# Designing a minibinder against UreE

Our target is the urease accessory protein UreE from *Helicobacter bizzozeronii*.

Target sequence: MLAESVLGNLKEGGSSKELDFIDLEWFDAQKRMGRFTSQKGAELVLKLKNPPKMGLCDGDILFEDATSLIAINIIPTPTLHVYADSTAQVARLCYEVGNRHASLYYGDSPLSFKTPFERPLQVLFDKLALRYEVLKSKLDASQRISVSAPHADPLQEGSAPLKFKSALDLQIVIKK

Starting binder: GEIYIDVKPSVPAYDIIDFLEDYLMDNPDIEIYLVRGGKYLKVTADTLLDSSRFELKERIEAL

Structure prediction before any mutation:
């Protein structure tokens, strides 16, 4: 099977079709190319020319025929859920997490955030006197706090390498 | 064909991966060599299809 686009999401409506899933790690949600085997053993090749802005989300449908659907299942991972009481605390926590280049997600309640569990981040939250808990959770790309990945083609004129600070970040030596 | 890219150490590995996916999606027959200090990593469309982003990130960071 070939998936060239996301067809929809299971949260957008019920289906009577038979459900199958591709298990995907949260850190692979930005993949545009991949070979996957579904839970039921279907082989799927992903080639997304126009990927979702934030990446593949939990329940994203990659394949549909008359009787069946194949959707993304984001694998739950140990997750720090951190809770702030003020906008000042939000600013501090987001700044500190960003300085460490750690992944950050909007939480499920106001002034809350999620990050994959790392002990240095747990120590940080302790130092900041922030309330947090560790729960096994799906880090869904729809909640990701990030800059979207632009299309870049430094070998073809007219495409900016928007993910790089400048064209000077790459030195390309073409060998024929 | 072959393309050699000398990548600055300041470029994040995930940004390199995003570029490789964007390029090799439309140029599946191209072989790309990421080069740094005499080391190299060959990346093809099959590399992107068969590797997790984390696995490829670690290989790029090892350059």
């Amino acid at each position: 099977m070939l998936a060239e686009s996301v067809l929809g999401n299971l949260k957008e409506g019920g289906s009577s079709k038979e459900l199958d899933f591709i298990d995907l790690e949260w850190f692979d949600a930005q993949k545009r190319m991949g070979r996957f085997t579904s839970q039921k053993g279907a082989e799927l090749v992903l080639k997304l020319k126009n990927p979702p802005k934030m990446g593949l989300c939990d329940g994203d449908i990659l394949f549909e025929d008359a009787t069946s659907l194949i959707a993304i299942n984001i694998i739950p991972t140990p997750t720090l859920h951190v809770y702030a009481d003020s906008t000042a605390q939000v600013a501090r926590l987001c700044y500190e997490v960003g300085n460490r280049h750690a992944s950050l997600y909007y939480g499920d309640s106001p002034l809350s955030f999620k990050t994959p569990f790392e002990r240095p981040l747990q120590v940080l939250f302790d130092k900041l006197a922030l309330r947090y808990e560790v729960l096994k959770s799906k880090l869904d790309a729809s909640q990701r706090i990030s800059v979207s990945a632009p299309h870049a083609d430094p070998l073809q004129e007219g495409s900016a390498p928007l993910k790089f600070k400048s064209a000077l970040d790459l030195q390309i030596v073409i060998k024929k | 064909g072959e393309i050699y890219i000398d990548v600055k150490p300041s470029v994040p590995a995930y940004d390199i991966i995003d570029f490789l996916e964007d390029y090799l999606m439309d140029n599946p027959d191209i072989e790309i060599y990421l080069v740094r200090g005499g080391k190299y990593l060959k990346v093809t469309a099959d590399t992107l299809l068969d590797s997790s982003r984390f696995e490829l990130k670690e290989r790029i960071e090892a350059l």

Every structure and every change in binding here is a computed prediction, not a measurement.

## The binder's first strand and the surface around target Arg35

We begin with two binder mutations, Lys8 to Leu and Tyr23 to Phe. Computed binding stays about the same. Lys8, in a loop, rests against target Asp169, and leucine gives that up, while position 23 in the first helix has no steady partner either way. The binder shifts, and its first strand loses backbone hydrogen bonds but finds other contacts, which may compensate.

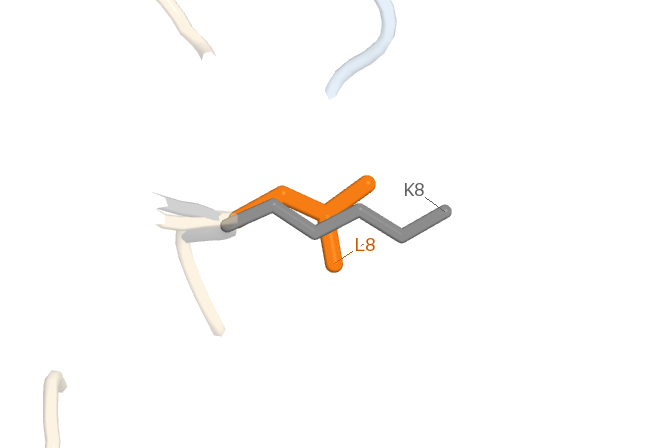
Lys8 to Leu, with the old binder laid onto the new pose, the old side chain gray and the new one orange; target residues, blue in close-ups, are too distant to be drawn. Throughout, dashed lines are the polar contacts of just the one model drawn; the text follows the consensus of the predictions, so the two can differ.

Next come Asp6 to Ile and Arg59 to Leu, and predicted binding is essentially unchanged. Position 6, in the first strand, hydrogen-bonds to target Gln171 backbone to backbone. Isoleucine keeps that bond and also leans against Gln171. Position 59, in the third helix, stays out of the interface.

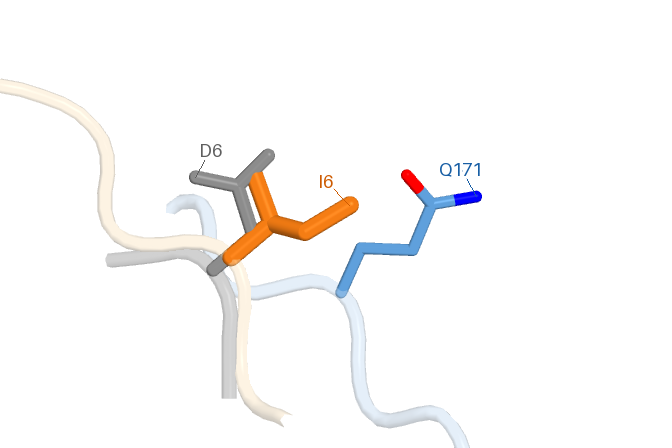
Asp6 to Ile, beside target Gln171.

Now take Asp50 to Gln, in the second helix. This is a predicted loss. Aspartate forms a salt bridge with target Arg35, whereas neutral glutamine only grazes it, and the bridge from binder Asp46 to the same arginine disappears too. Since this is a single mutation, we can reasonably infer that negative charge is useful here.

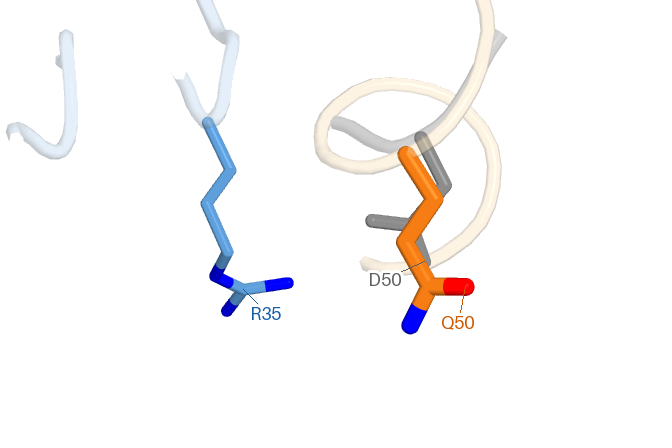
Asp50 to Gln, with target Arg35.

Still working from the starting design, we try Asp6 to Glu with Val35 to Phe. Computed binding holds level. Glu6 loses the backbone bond to target Gln171, and position 35, in the second strand, has no lasting contact before or after. New contacts with target Leu162 may make up the difference.

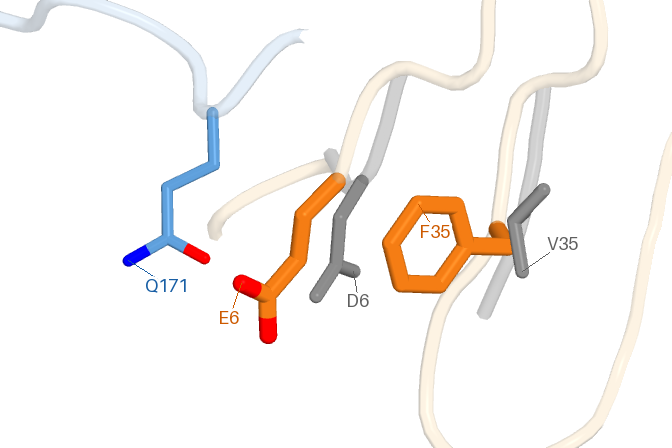
Asp6 to Glu and Val35 to Phe, with target Gln171.

The next candidate combines Met25 to Trp and Asp46 to Tyr, and is expected to reduce affinity sharply. Met25, in the first helix, lies against target Arg32, Met33 and the stretch from Lys47 to Lys49, while Asp46 pairs with target Arg35. The mutant cannot be placed reliably on the target. Excess bulk or the missing charge could be responsible, but we cannot separate them.

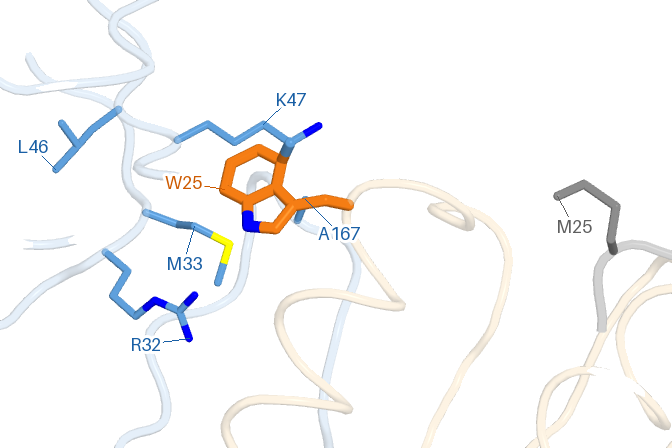
Met25 to Trp, with the old binder laid onto the new pose and target Arg32, Met33, Leu46, Lys47 and Ala167 drawn.

What about Tyr4 to Phe with Asp46 to Glu? There is little predicted change. Phe4 preserves the first strand's backbone bond to target Val173 and its contact with Lys175, and Glu46 preserves the salt bridge to target Arg35. Both mutations conserve the local chemistry, although binder Asp6 loses its bond to target Gln171. We keep the starting design.

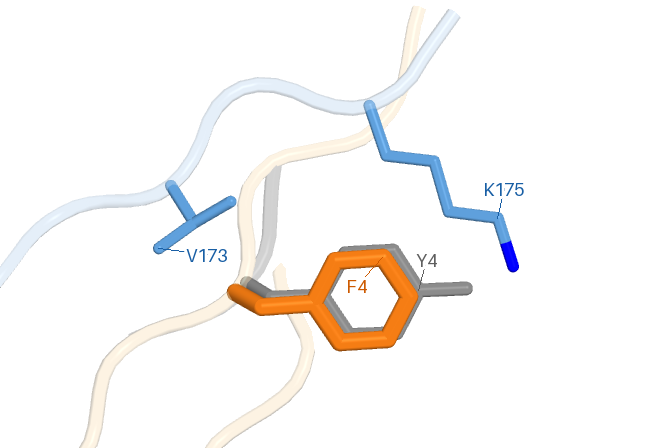
Tyr4 to Phe, beside target Val173 and Lys175.

## The binder's first and second helices

We turn to Asp26 to Leu together with Leu49 to Phe, and computed binding goes up. Asp26, in the first helix, only brushes target Lys49, and leucine finds no steady partner. In the second helix, Phe49 retains leucine's contacts with target Met33, Gly34 and Arg35, including the backbone bond to Arg35, and also reaches Val45 and Lys47. The ring's wider coverage is a plausible explanation, though this pair does not isolate it. Both mutations enter the best design so far.

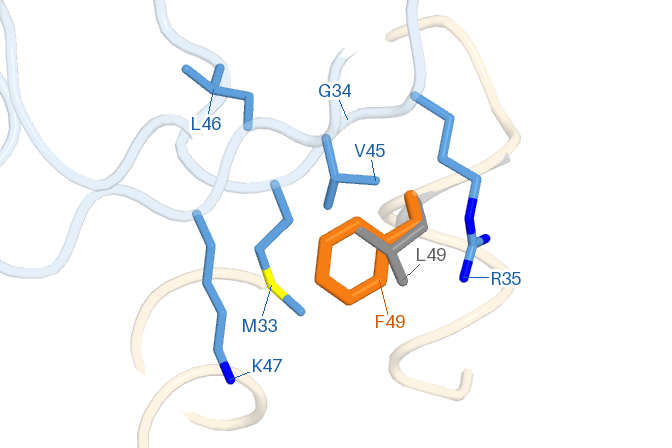
Leu49 to Phe, among target Met33, Gly34, Arg35, Val45, Leu46 and Lys47.

From there we make Glu21 to Asn and Phe49 to Leu, a pair predicted to impair binding. Glu21, in the first helix, hydrogen-bonds to the backbone of target Arg32 and Met33; the shorter, neutral asparagine touches Arg32 without those bonds. Leu49 gives up target Val45 and Lys47, and the binder shifts. Either mutation could contribute.

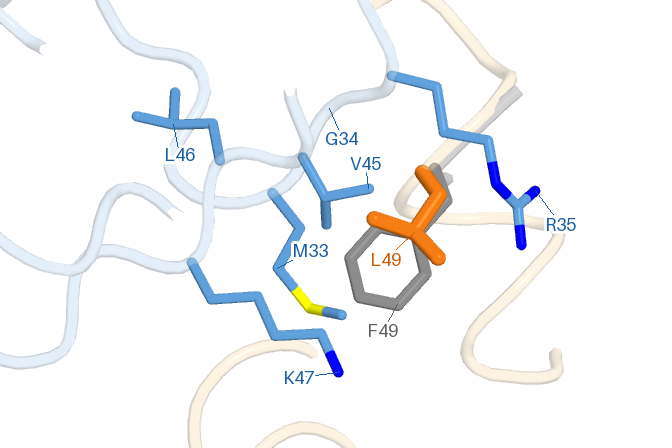
Phe49 to Leu, with target Met33 through Arg35 and Val45 through Lys47.

Now we try Asp46 to Glu alone, and get a predicted gain. Both residues form a salt bridge with target Arg35, and elsewhere binder Glu21 adds contact with target Met33. Perhaps the longer side chain meets the arginine more comfortably. Yet this mutation made no overall difference alongside Tyr4 to Phe, so its benefit seems to depend on context, in a way the contacts do not explain. We carry Glu46 forward.

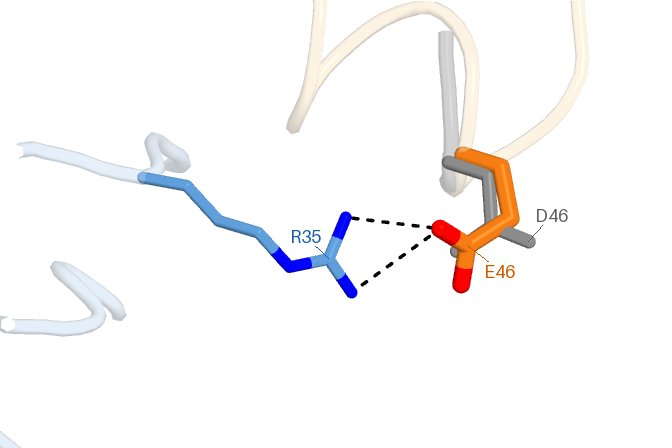
Asp46 to Glu, beside target Arg35.

With Glu21 to Gln and Asp22 to Thr, computed binding goes down steeply. Before the change, Glu21 bonds to the target backbone at Arg32 and Met33, while Asp22 makes a salt bridge with Arg32 and a hydrogen bond to target His151. Afterward, there is no dependable pose to inspect. Removing neighboring acids that face a basic patch is a likely cause, but we cannot assign the loss to either one.

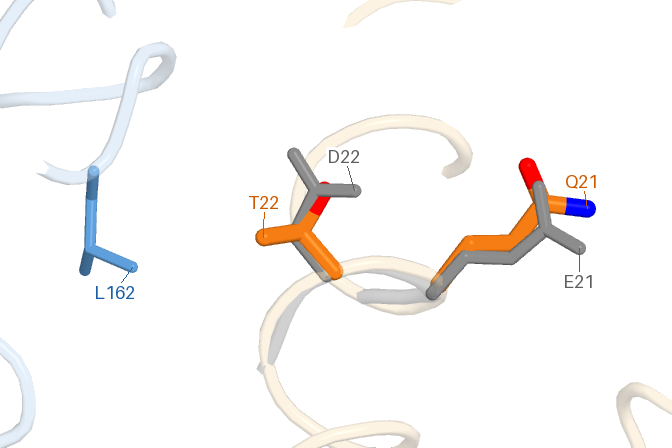
Glu21 to Gln and Asp22 to Thr, with the old binder laid onto the new pose and target Leu162 drawn.

## The loop after the binder's first strand, and the third helix

Our next candidate carries Ser10 to Arg, and expected affinity hardly moves. The loop serine has no steady target contact, whereas arginine makes a salt bridge with target Asp169. So a new bridge need not bring a predicted gain, possibly because ordering a flexible side chain and stripping away its water offset the attraction. Ser10 stays.

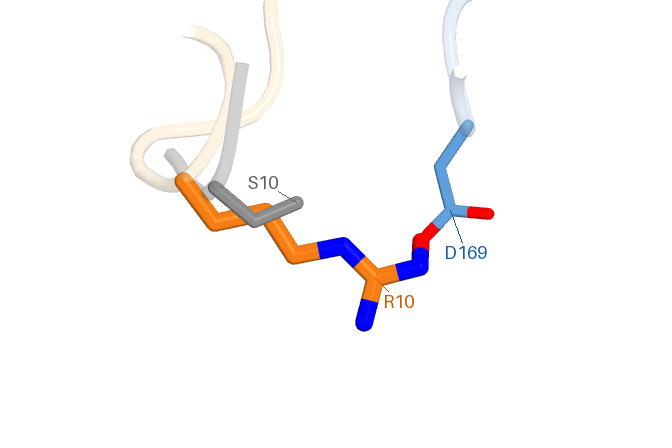
Ser10 to Arg, with target Asp169.

In the third helix, Arg53 to Phe and Phe54 to Met give a large predicted loss. Arg53 lies along target Phe27, Asp28, Gln30 and Lys31, hydrogen-bonding to Gln30 and the backbone of Phe27. A phenyl ring cannot donate those bonds, and the Gln30 contact goes, although the bond from the binder's backbone to Asp28 survives. Met54 still touches target Phe27, as Phe54 did. The lost polar contacts are a natural suspect, but the lost ring at 54 may matter too.

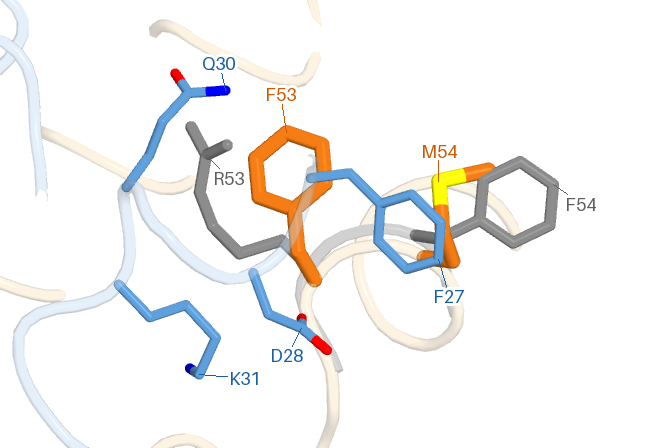
Arg53 to Phe and Phe54 to Met, with target Phe27, Asp28, Gln30 and Lys31.

Then we pair Pro12 to Thr, in the loop, with Leu26 to Asp. Predicted binding is much as before. In the best design so far, Pro12 touches target His101, and Leu26 now meets target Leu155, Gln156 and Glu157. Neither replacement keeps those contacts. The binder shifts, and its Glu2 gains a salt bridge with target Lys175, so the lost contacts may be dispensable or compensated. We adopt neither mutation.

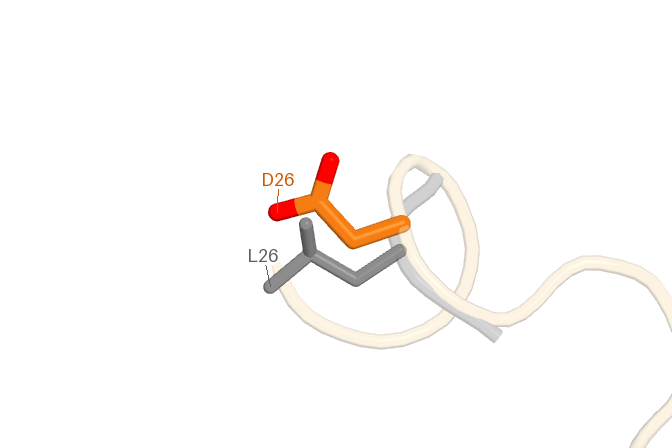
Leu26 to Asp, with the old binder laid onto the new pose and no target residue near enough to draw.

## The surface around target Met33 and Lys47

Consider Met25 to Tyr with Leu26 to Gln. This candidate is expected to enhance affinity. Tyr25 keeps methionine's contacts with target Arg32, Met33 and Lys47, and trades Leu155 for target Leu48 and Lys49. Gln26 leaves leucine's partners behind and only skims Arg32. A ring with a polar tip plausibly suits this mix of hydrophobic and basic side chains, although the two mutations are not tested apart. Both join the best design so far.

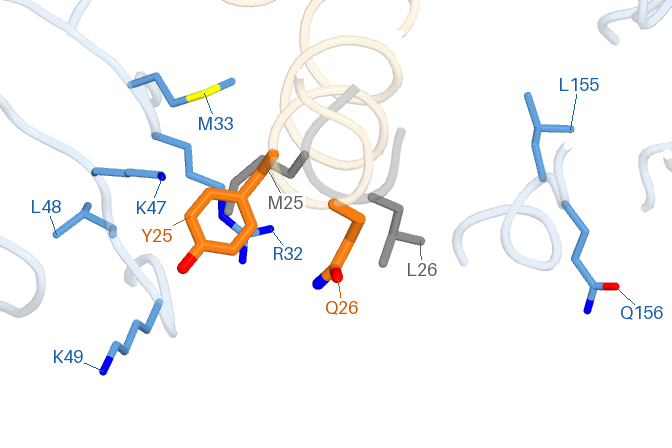
Met25 to Tyr and Leu26 to Gln, with target Arg32, Met33, Lys47, Leu48, Lys49, Leu155 and Gln156.

We follow with Gln26 to Asp, which leaves computed binding about where it was. Glutamine's glancing contact with target Arg32 gives way to no steady contact at all. Position 26 therefore looks tolerant, which indirectly points to Tyr25 and Phe49 as the useful halves of their pairs. We retain Gln26.

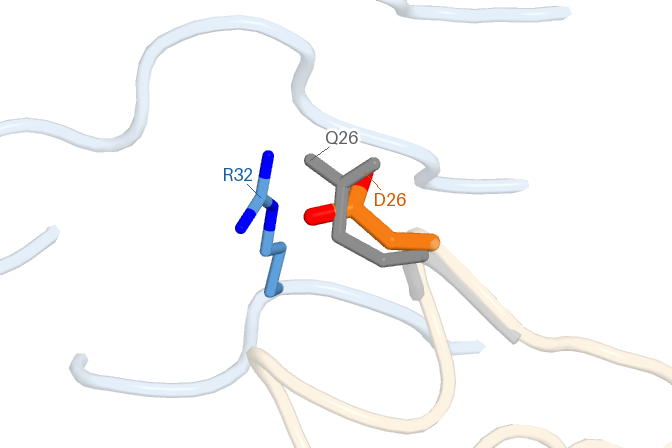
Gln26 to Asp, near target Arg32.

Next, Glu21 to Asn and Tyr25 to Met are predicted to impair binding severely. Asn21 again lacks the bonds to the backbone of target Arg32 and Met33, and Met25 touches only target Met33 and Lys47. The binder moves, and even its Glu46 loses the bridge to target Arg35. This suggests that the first helix helps hold the second in position.

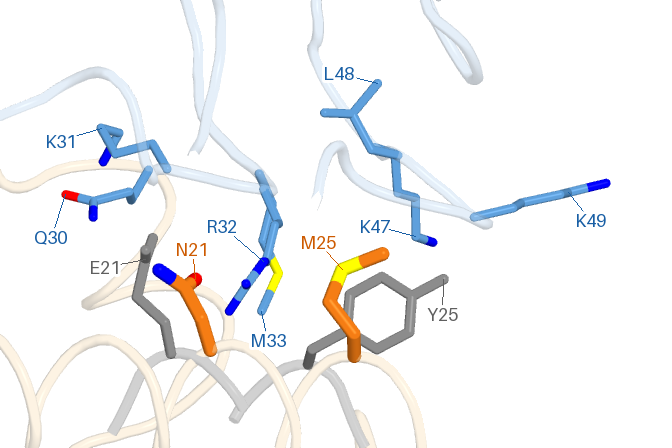
Tyr25 to Met and Glu21 to Asn, with target Gln30 through Met33 and Lys47 through Lys49.

Suppose we combine Tyr25 to Met with Phe49 to Leu. Computed binding goes down a long way. Here methionine touches the same target residues as tyrosine, while Leu49 loses target Val45 and Lys47. The pose shifts, and binder Glu21 loses its bond to target Met33. The rings may fill this surface better, but the contacts only partly explain so large a drop.

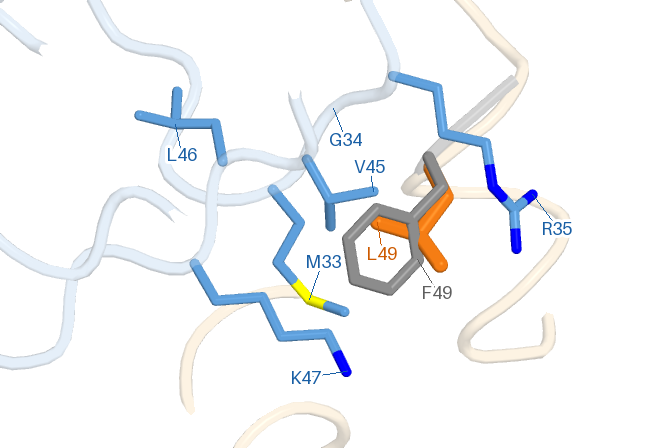
Phe49 to Leu, beside target Met33, Gly34, Arg35, Val45, Leu46 and Lys47.

## The target strands at Arg35 and Val173

Another candidate brings Ile5 to Tyr and Phe49 to Glu, with no appreciable change in predicted binding. Glu49 loses the ring's packing against target Val45 and Lys47 but forms salt bridges with Arg35 and Lys47, while binder Glu46 loses its own bridge. In the shifted pose, position 5 exchanges packing against target Leu170 and Ile172 for Leu155, Glu157 and Ile174, plus a backbone bond to Ile172. Charge pairing may substitute for the ring, or Tyr5 may offset a loss. Neither mutation is kept.

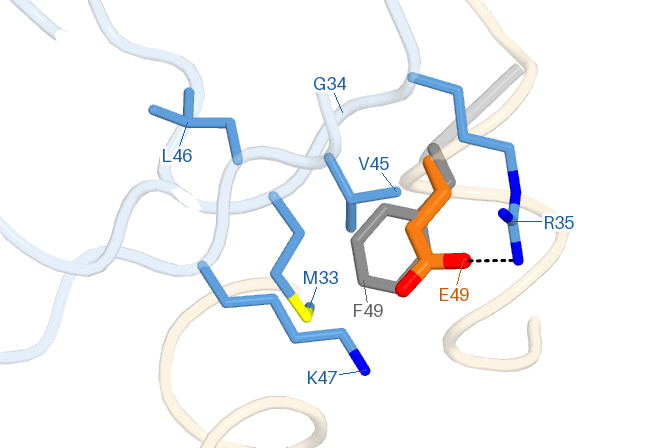
Phe49 to Glu, with target Met33 through Arg35 and Val45 through Lys47.

Now take Tyr4 to Ile and Ser52 to Tyr. The predicted loss is large. Tyr4 pairs its backbone with target Val173 and rests on Lys175, while Ser52, in the loop before the third helix, sits at the fringe of target Phe27 and Asp28. The mutant's placement is too uncertain to interpret. Losing the ring at 4 or crowding the loop at 52 are both possible causes.

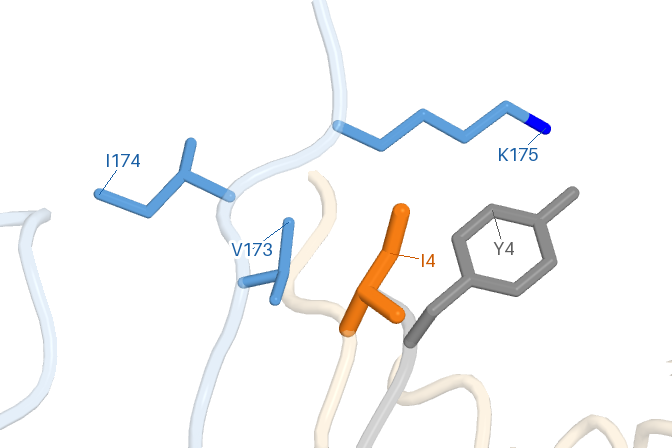
Tyr4 to Ile, with target Val173, Ile174 and Lys175.

## The whole interface

The best design overall carries Met25 to Tyr, Asp26 to Gln, Asp46 to Glu and Leu49 to Phe. It shows a large predicted gain over the start, and its interface is modelled with confidence.

Final binder: GEIYIDVKPSVPAYDIIDFLEDYLYQNPDIEIYLVRGGKYLKVTAETLFDSSRFELKERIEAL

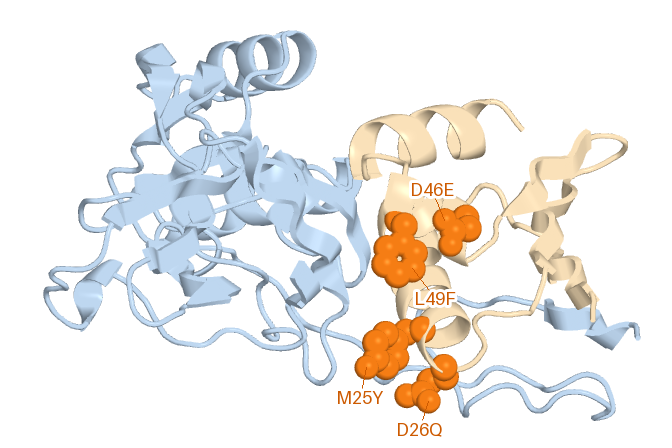
The final complex, with the target pale blue, the binder pale orange and side chains that differ from the start as orange spheres.

So what does UreE want from a binder? First, the predictions favor acids facing its basic surface: binder Glu21 against the target backbone at Arg32 and Met33, Asp22 paired with Arg32, and Glu46 and Asp50 paired with Arg35. The evidence is cleanest at 46 and 50, where we have single mutations.

Second, they favor aromatic rings around target Met33 and Lys47, supplied by binder Tyr25 and Phe49, although glutamate at 49 is tolerated alongside Tyr5. They also favor keeping binder Arg53 and Phe54 against target Phe27, and a first strand that pairs with the backbone of target Gln171 and Val173, with tyrosine or phenylalanine at position 4. Binder positions 6, 8, 10, 12 and 26 appear more forgiving.

The predictions argue against neutralizing Asp50 or the Glu21 and Asp22 pair, shortening Glu21 to asparagine, giving up both rings at 25 and 49, or replacing Arg53 and Phe54 together. They also disfavor Trp25 with Tyr46, and Ile4 with Tyr52. Apart from Asp50, these warnings come from paired mutations, so they apply most firmly to the combinations we have seen.